Client: The target is molybdopterin converting factor, or possibly one domain of it: MVKVKLFATLIGFTGKRAMEINGVKTVRELLDKMDELFPGFKKEIEKGFMILVNGRNIEHLQGPETPLKEDDTVSVFPPAGGG

The starting nanobody, numbered sequentially, is: QVQLVESGGGLVQAGGSLRLSCAASGNLLRYAAVGWYRQTPGSQRELVATIVRIGSSYAGNTNYVDSVKGRFTISGDNAKNTVYLQMSSLKPEDTAVYYCNLELIDEDDGGVYDYWGQGTQVTVSS

Modelled complex:
């Protein structure tokens, strides 16, 4: 299973700080699953949230196709410098 | 190896104000989130407000529980590694022990590290 950590407005949006997701092999699949569970989740994160896999931004990995493995931690974190 | 120290609690009359401080010591990694939580006897800790820190800056990505919106403001002092909760228009319902929480995301080992302070009592009299 993959641990998901949620920050900022996502805590209010989902009602959770953390959750576990099974059956996903990529970040894309994880985000698809999250959007199924919480309709509008993808639209909310398009406001500039970053996706970190084990502390590393997926922009420096394989983007949405970044592979996920058992016990990975995915953090959905707001961008720097917001006003 | 991060330590959090809350301060600023106390007794205040309804309608009054207090400012809580959460001073962090140790290495605050590139990605951090600080939250204020509160707890009354017999209940679980309740989220009050959060702010994020990226690099050396507490950015304005704040979030508040509905019951405190417009009354409480969370902010950070980058130079002091300190987060504040400014509480205004206090109500007896705000009486609780307030805890500071810090979550750190480590880019090197992939871990998410969770730290809590010891708590500071806020008592609002009617």
């Amino acid at each position: 299973m993959v641990k998901v950590k949620l920050f900022a407005t996502l805590i209010g949006f989902t009602g959770k700080r953390a959750m576990e997701i099974n059956g996903v092999k990529t970040v894309r699949e994880l985000l698809d699953k999250m959007d199924e569970l919480f309709p509008g989740f993808k639209k909310e994160i398009e406001k500039g949230f970053m996706i970190l896999v084990n502390g590393r931004n997926i922009e420096h990995l394989q983007g949405p196709e970044t592979p996920l493995k058992e016990d990975d931690t995915v953090s959905v974190f707001p961008p720097a410098g917001g006003g | 190896q991060v330590q959090l120290v809350e301060s600023g609690g106390g007794l205040v009359q309804a309608g009054g104000s207090l400012r809580l401080s959460c001073a962090a010591s140790g290495n605050l990694l590139r990605y951090a989130a600080v939250g204020w939580y509160r707890q009354t006897p017999g209940s679980q800790r309740e989220l009050v407000a959060t702010i994020v820190r990226i690099g050396s800056s507490y950015a304005g990505n704040t979030n508040y529980v509905d019951s405190v919106k417009g009354r409480f403001t969370i902010s950070g002092d980058n130079a002091k590694n300190t987060v504040y909760l400014q509480m205004s228009s206090l109500k007896p319902e705000d009486t609780a022990v307030y805890y500071c929480n810090l979550e750190l995301i480590d880019e090197d080992d992939g871990g998410v590290y969770d730290y809590w302070g010891q708590g500071t009592q806020v008592t609002v009299s009617s």

Consultant: All structures and effects here are computed by comparing predicted interfaces, and none is measured.

Client: The first variant changes binder alanine 32 to phenylalanine and glycine 110 to threonine. Ala32 grazes target Phe77, and Gly110 grazes target Asn54 and Gly55. Does this compromise predicted binding?

Consultant: Yes, severely, and the model cannot place the binder reliably. Both substitutions add bulk, but their effects can't be separated. The starting design stays.

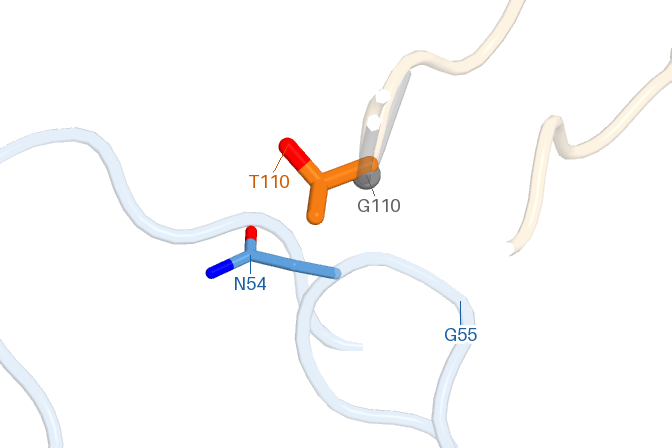
Glycine 110 to threonine, overlaid on the earlier pose near target Asn54 and Gly55, with the old residue gray, the new one orange and target residues blue. Each close-up shows one of several predicted models, with close polar atoms joined by dashes; some don't hold up in repeat predictions, and the text doesn't count them.

Client: Predict the consequence of binder tyrosine 31 to phenylalanine with alanine 32 to glycine. Tyr31 lies against target Met50, Leu52 and Phe77, which Ala32 also brushes.

Consultant: Probably weaker engagement, with an uncertain pose, so neither is kept. Phenylalanine preserves the ring, so the lost hydroxyl or a more flexible CDR1 backbone may be responsible.

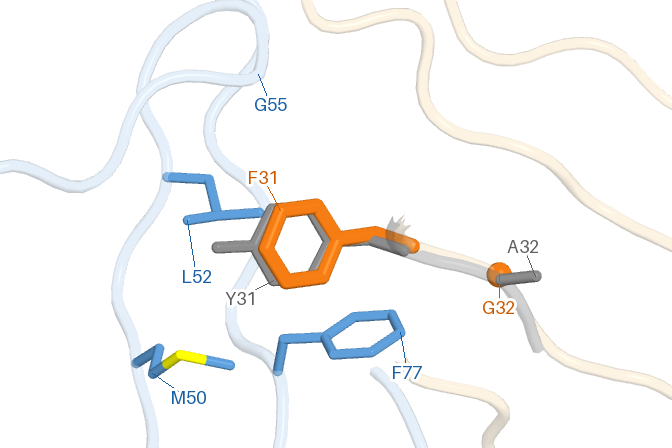
Tyrosine 31 to phenylalanine and alanine 32 to glycine, with target Met50, Leu52 and Phe77.

Client: Binder Glu103 touches target Phe7 and forms a salt bridge with target Arg17. Does glutamate 103 to methionine, with alanine 32 to glycine and glycine 110 to serine at those lightly touching positions, reduce predicted affinity?

Consultant: Yes, sharply, and no dependable pose emerges. Methionine cannot pair with arginine's charge, which plausibly contributes. We keep the start.

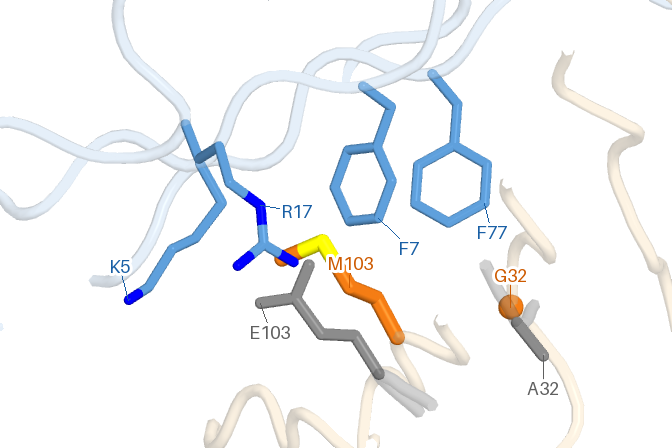
Glutamate 103 to methionine and alanine 32 to glycine, with target Phe7, Arg17 and Phe77.

Client: How's binding affected by binder threonine 50 to arginine and asparagine 101 to phenylalanine? Thr50 skims target Ala8 and Ile11, while Asn101 hydrogen-bonds to target Arg17.

Consultant: Very negatively in the prediction, with no settled placement, so both are dropped. Phenylalanine cannot make that hydrogen bond, and the new arginine may be repelled by target Arg17.

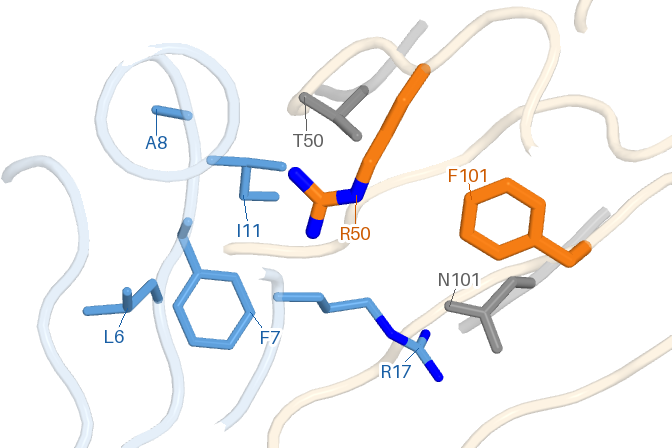
Threonine 50 to arginine and asparagine 101 to phenylalanine, with target Ala8, Ile11 and Arg17.

Client: Take binder tyrosine 31 to leucine and glutamate 107 to tyrosine. Tyr31 covers the target's hydrophobic patch around Phe77, and Glu107 just reaches target Asn54, Gly55 and Arg56. Is binding compromised?

Consultant: Yes, heavily by prediction, and the pose is unreliable. Leucine may cover the patch less well, though losing an acid near target Arg56 could also matter. The start stands.

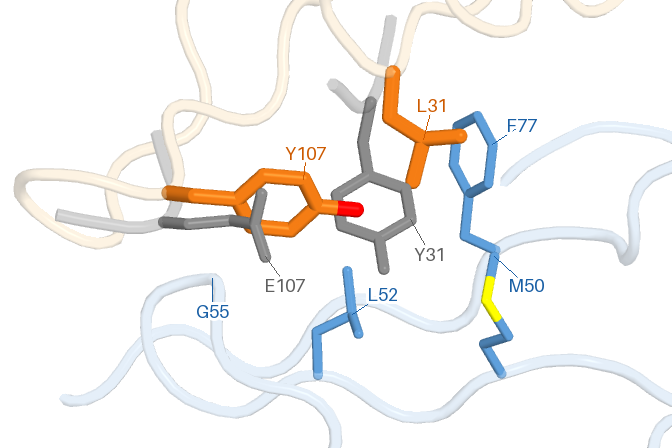
Tyrosine 31 to leucine and glutamate 107 to tyrosine, with target Met50, Leu52 and Phe77.

Client: What do you predict for binder alanine 33 to glutamine, valine 52 to serine and aspartate 106 to asparagine? On the target, Ala33 contacts Phe7, Val52 contacts Phe77 and Pro78, and Asp106 brushes Asn54 and Gly55.

Consultant: Probably stronger engagement, making this the best design so far. Binder Gln33 keeps target Phe7 and adds a hydrogen bond to the target's Ala8 backbone. Binder Ser52 retains only target Phe77, Asn106 remains peripheral, and binder Ala59 gains a backbone-to-backbone hydrogen bond with target Gly81. These bonds may help by satisfying exposed loop backbone, though no substitution is tested alone.

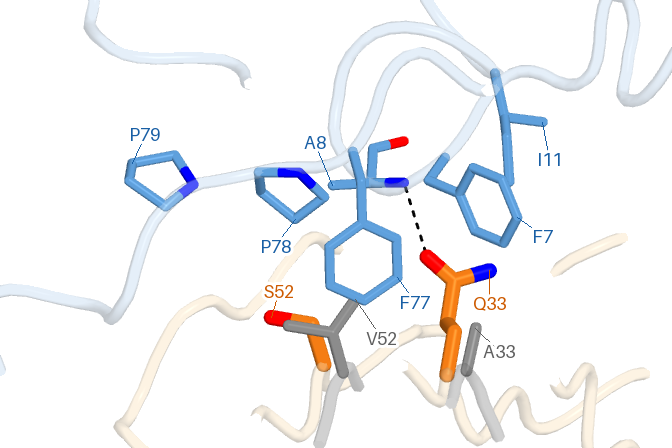
Alanine 33 to glutamine and valine 52 to serine, with target Phe7, Ala8, Phe77 and Pro78.

Client: On that design, do binder leucine 29 to glycine and alanine 32 to valine reduce affinity? Leu29 has no consistent target contact, and Ala32 grazes target Phe77.

Consultant: No, they raise predicted affinity, and both carry forward. Neither position gains contact itself, but binder Ile54 now reaches target Met50 and binder Ala59 rests against target Gly81. The CDR1 substitutions may help neighbouring CDR2 settle.

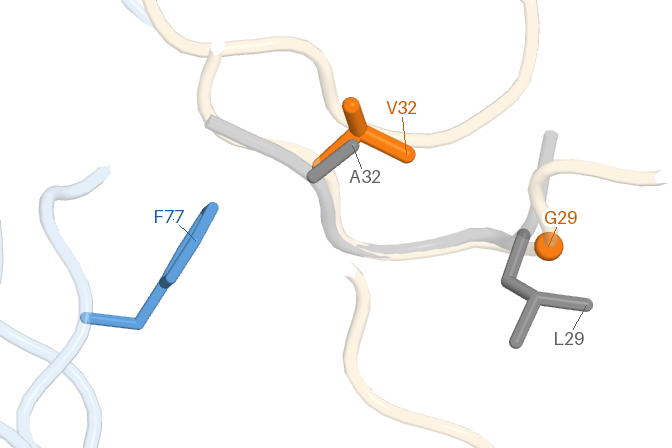
Alanine 32 to valine and leucine 29 to glycine, with target Phe77.

Client: How's binding affected by binder isoleucine 105 to methionine and aspartate 114 to tryptophan? Ile105 sits against target Phe7, Leu52 and Phe77, and Asp114 forms a salt bridge with target Arg17.

Consultant: Very negatively, the model suggests, and it finds no trustworthy pose. Tryptophan removes a charge partner, while flexible methionine may fit less snugly than branched isoleucine. Neither is kept.

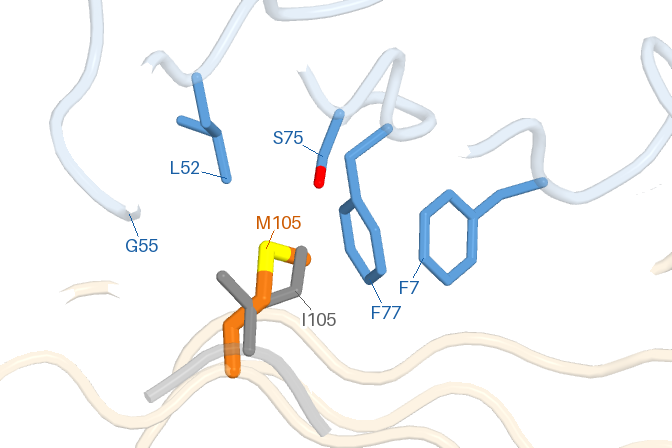
Isoleucine 105 to methionine, overlaid on the earlier pose near target Phe7, Leu52 and Phe77.

Client: Binder Val32 and Arg53 both only skim target Phe77. Do valine 32 to tyrosine and arginine 53 to phenylalanine compromise binding?

Consultant: No, they're a predicted improvement, giving the best design so far. Both rings still only skim the target. Binder Ser52 picks up target Pro78 and binder Ile54 regains target Pro79, while binder Asn63 loses its hydrogen bond to the target's Ala8 backbone. The rings may support the binding loops indirectly.

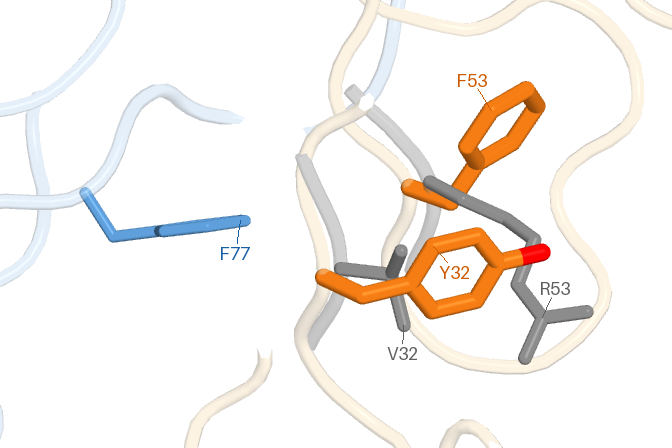
Valine 32 to tyrosine and arginine 53 to phenylalanine, with target Phe77.

Client: Predict the consequence of binder tyrosine 32 to isoleucine, serine 52 to valine and phenylalanine 53 to arginine. Ser52 contacts target Phe77 and Pro78; the other two brush Phe77.

Consultant: Probably much weaker engagement, so all are dropped. The substituted positions touch the same residues, but binder Ile54 loses target Met50. That fits an indirect role in shaping the loops, though the contacts explain little of so large a drop.

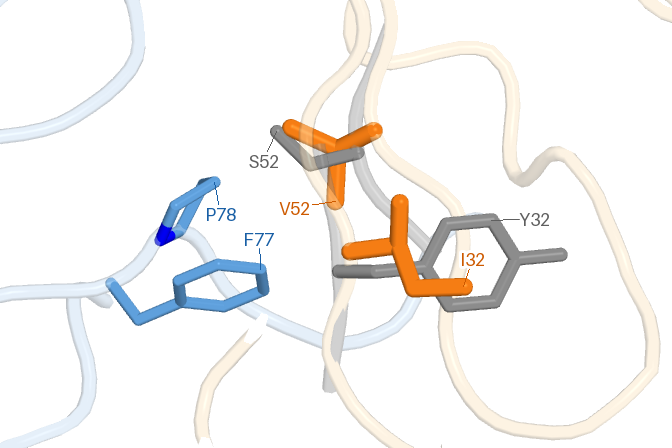
Serine 52 to valine and tyrosine 32 to isoleucine, with target Phe77 and Pro78.

Client: Do binder tyrosine 31 to lysine, isoleucine 54 to phenylalanine and serine 57 to arginine reduce affinity? On the target, Tyr31 covers Met50, Leu52 and Phe77, Ile54 spans Met50, Phe77, Pro79 and Ala80, and Ser57 grazes Ala80 and Gly81.

Consultant: Yes, predicted affinity falls steeply, and none is kept. Binder Lys31 holds only target Leu52, binder Phe54 only target Ala80, and Arg57 makes no lasting contact. Uncovering target Met50 and Phe77 is the likely cost.

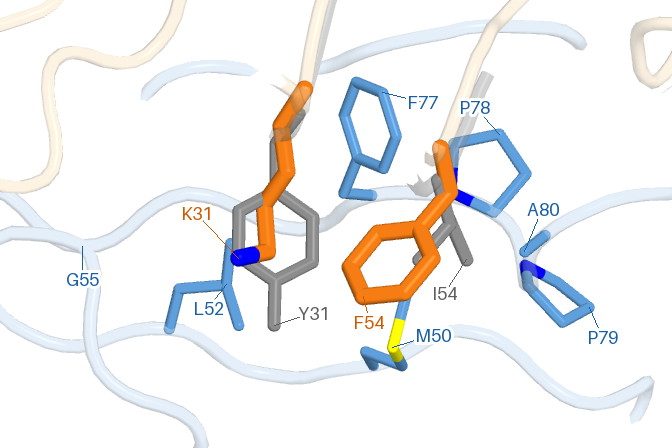
Isoleucine 54 to phenylalanine and tyrosine 31 to lysine, with target Met50, Leu52, Phe77 and Ala80.

Client: How's binding affected by binder glutamine 33 to alanine, serine 52 to valine and glutamate 103 to aspartate? On the target, Gln33 engages Phe7 and the Ala8 backbone, Ser52 meets Phe77 and Pro78, and Glu103 engages Phe7 and Arg17.

Consultant: Very negatively in the model, so we keep none. Binder Val52 preserves its position's contacts, and Asp103 even adds a salt bridge to target Lys5. Binder Ala33 still touches target Phe7 but loses the backbone hydrogen bond, which may matter more than an extra charge pair.

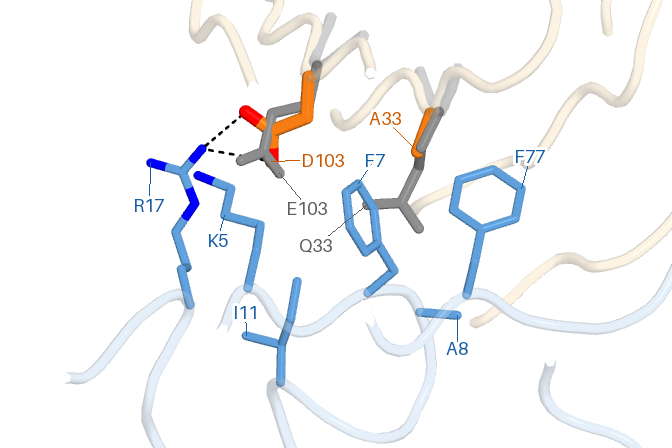
Glutamate 103 to aspartate and glutamine 33 to alanine, with target Lys5, Phe7, Ala8 and Arg17.

Client: Consider binder tyrosine 31 to tryptophan, glutamate 103 to glutamine and aspartate 114 to threonine. Tyr31 covers the target's Phe77 patch, and both acids pair with target Arg17. Is binding compromised?

Consultant: Yes, greatly by prediction, with no convincing pose, so all are discarded. Target Arg17 loses both acidic partners, and tryptophan may fit the patch poorly.

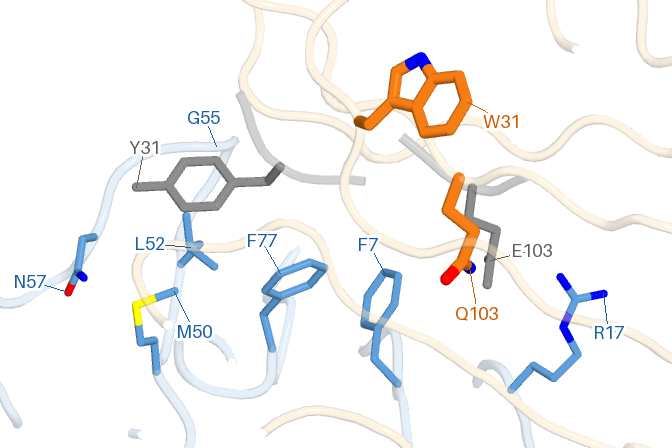
Tyrosine 31 to tryptophan and glutamate 103 to glutamine, overlaid on the earlier pose near target Arg17, Met50, Leu52 and Phe77.

Client: What do you predict for binder phenylalanine 53 to glycine and serine 57 to threonine? Phe53 brushes target Phe77, and Ser57 brushes target Ala80 and Gly81.

Consultant: Probably far weaker engagement, so neither stays. Gly53 still skims the target, while Thr57 has no consistent contact. Binder Ser52 loses target Pro78, and binder Ile54 loses target Met50 and Pro79. Glycine may loosen CDR2 and unseat its neighbours.

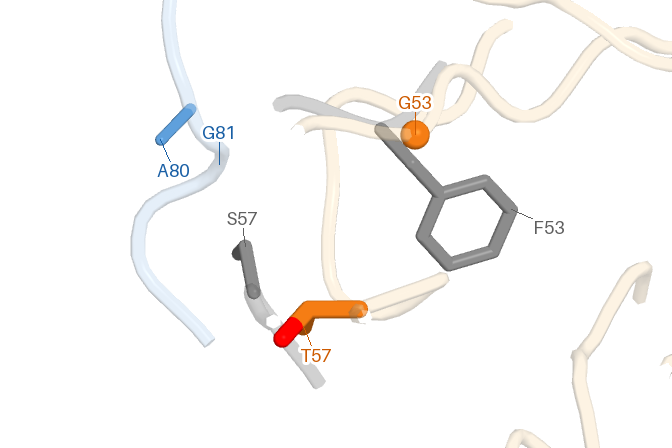
Phenylalanine 53 to glycine and serine 57 to threonine, with target Ala80 and Gly81.

Client: Do binder glutamine 33 to proline and aspartate 114 to serine reduce affinity? Gln33 engages target Phe7 and the Ala8 backbone, and Asp114 pairs with target Arg17.

Consultant: Yes, predicted affinity drops sharply and the placement is doubtful. Proline cannot donate a hydrogen bond and serine is uncharged, so either could be responsible. Both are dropped.

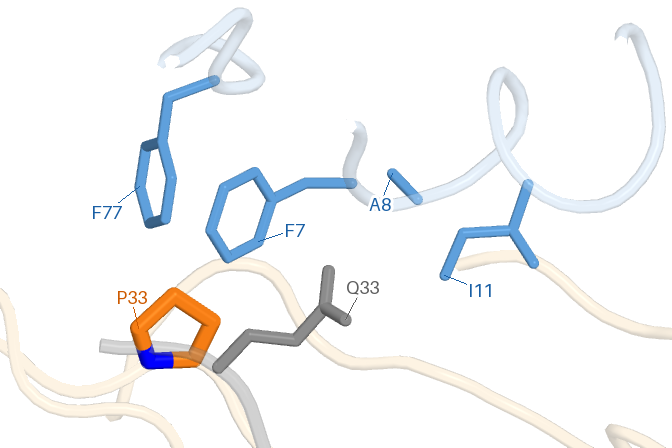
Glutamine 33 to proline, overlaid on the earlier pose near target Phe7 and Ala8.

Client: How's binding affected by binder threonine 50 to tryptophan, isoleucine 54 to methionine and aspartate 114 to tryptophan? On the target, Thr50 grazes Ala8, Ile54 spans Met50, Phe77, Pro79 and Ala80, and Asp114 pairs with Arg17.

Consultant: Very negatively, as modelled, without a reliable pose. The tryptophans may crowd the interface, and a salt bridge partner disappears. None carries forward.

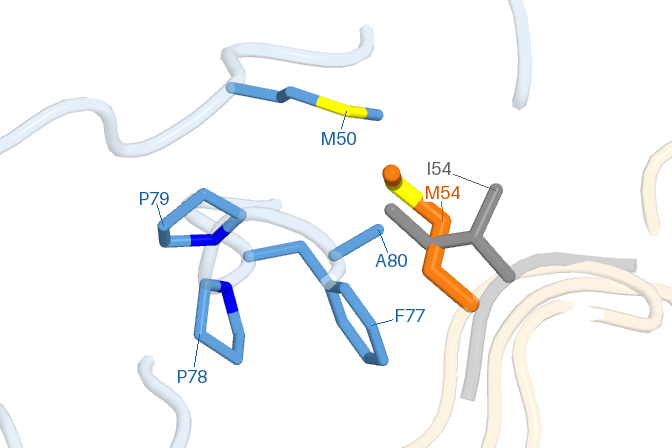
Isoleucine 54 to methionine, with target Met50, Phe77, Pro79 and Ala80.

Client: Do binder glutamate 103 to glutamine and glycine 110 to serine compromise binding? On the target, Glu103 engages Phe7 and Arg17, while Gly110 skims Asn54, Gly55 and Thr73.

Consultant: Yes, the predicted loss is large, and neither is kept. Binder Gln103 retains target Phe7 but loses the salt bridge, and binder Ser110 settles against target Asn54. Glutamine matches glutamate's size, which points toward charge, although every variant replacing Gly110 also fares badly.

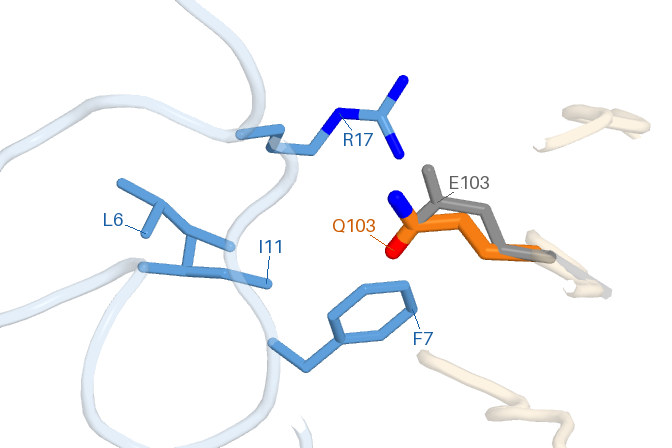
Glutamate 103 to glutamine, with target Phe7 and Arg17.

Client: Which design comes out best overall?

Consultant: The one carrying binder Gly29, Tyr32, Gln33, Ser52, Phe53 and Asn106. It has a confidently modelled interface and is predicted to bind far better than the start: QVQLVESGGGLVQAGGSLRLSCAASGNLGRYYQVGWYRQTPGSQRELVATISFIGSSYAGNTNYVDSVKGRFTISGDNAKNTVYLQMSSLKPEDTAVYYCNLELINEDDGGVYDYWGQGTQVTVSS

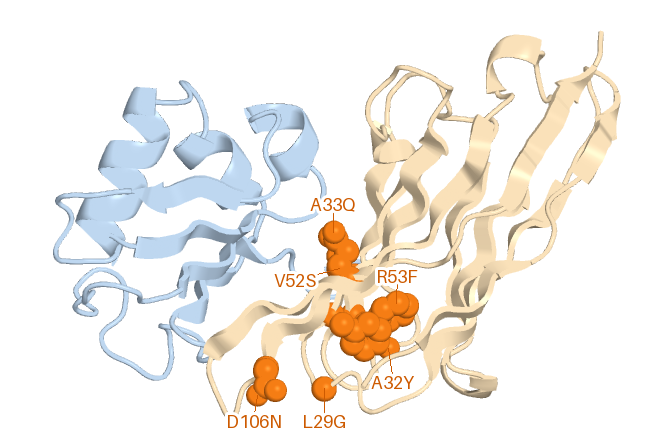
The whole final complex, with the target pale blue, the binder pale orange and side chains that differ from the start as orange spheres.

Client: What does this target want from a binder?

Consultant: The predictions favor hydrophobic cover over the target's Phe7, Met50, Leu52 and Phe77, supplied by binder tyrosine at 31 and branched isoleucines at 54 and 105. They favor acids at binder 103 and 114, with Asn101 and Tyr37 as hydrogen-bond partners, around target Arg17. Binder Gln33 and Asn61 bond to the target's loop backbone at Ala8 and Pro79. A small serine at binder 52 and aromatic rings at 32 and 53 accompany the best predictions, the rings perhaps by supporting the loops.

The predictions argue against removing those acids, replacing binder Tyr31, Gln33, Ile54 or Ile105, or enlarging Thr50 or Gly110. Every variant combines substitutions, so each of these preferences remains an inference.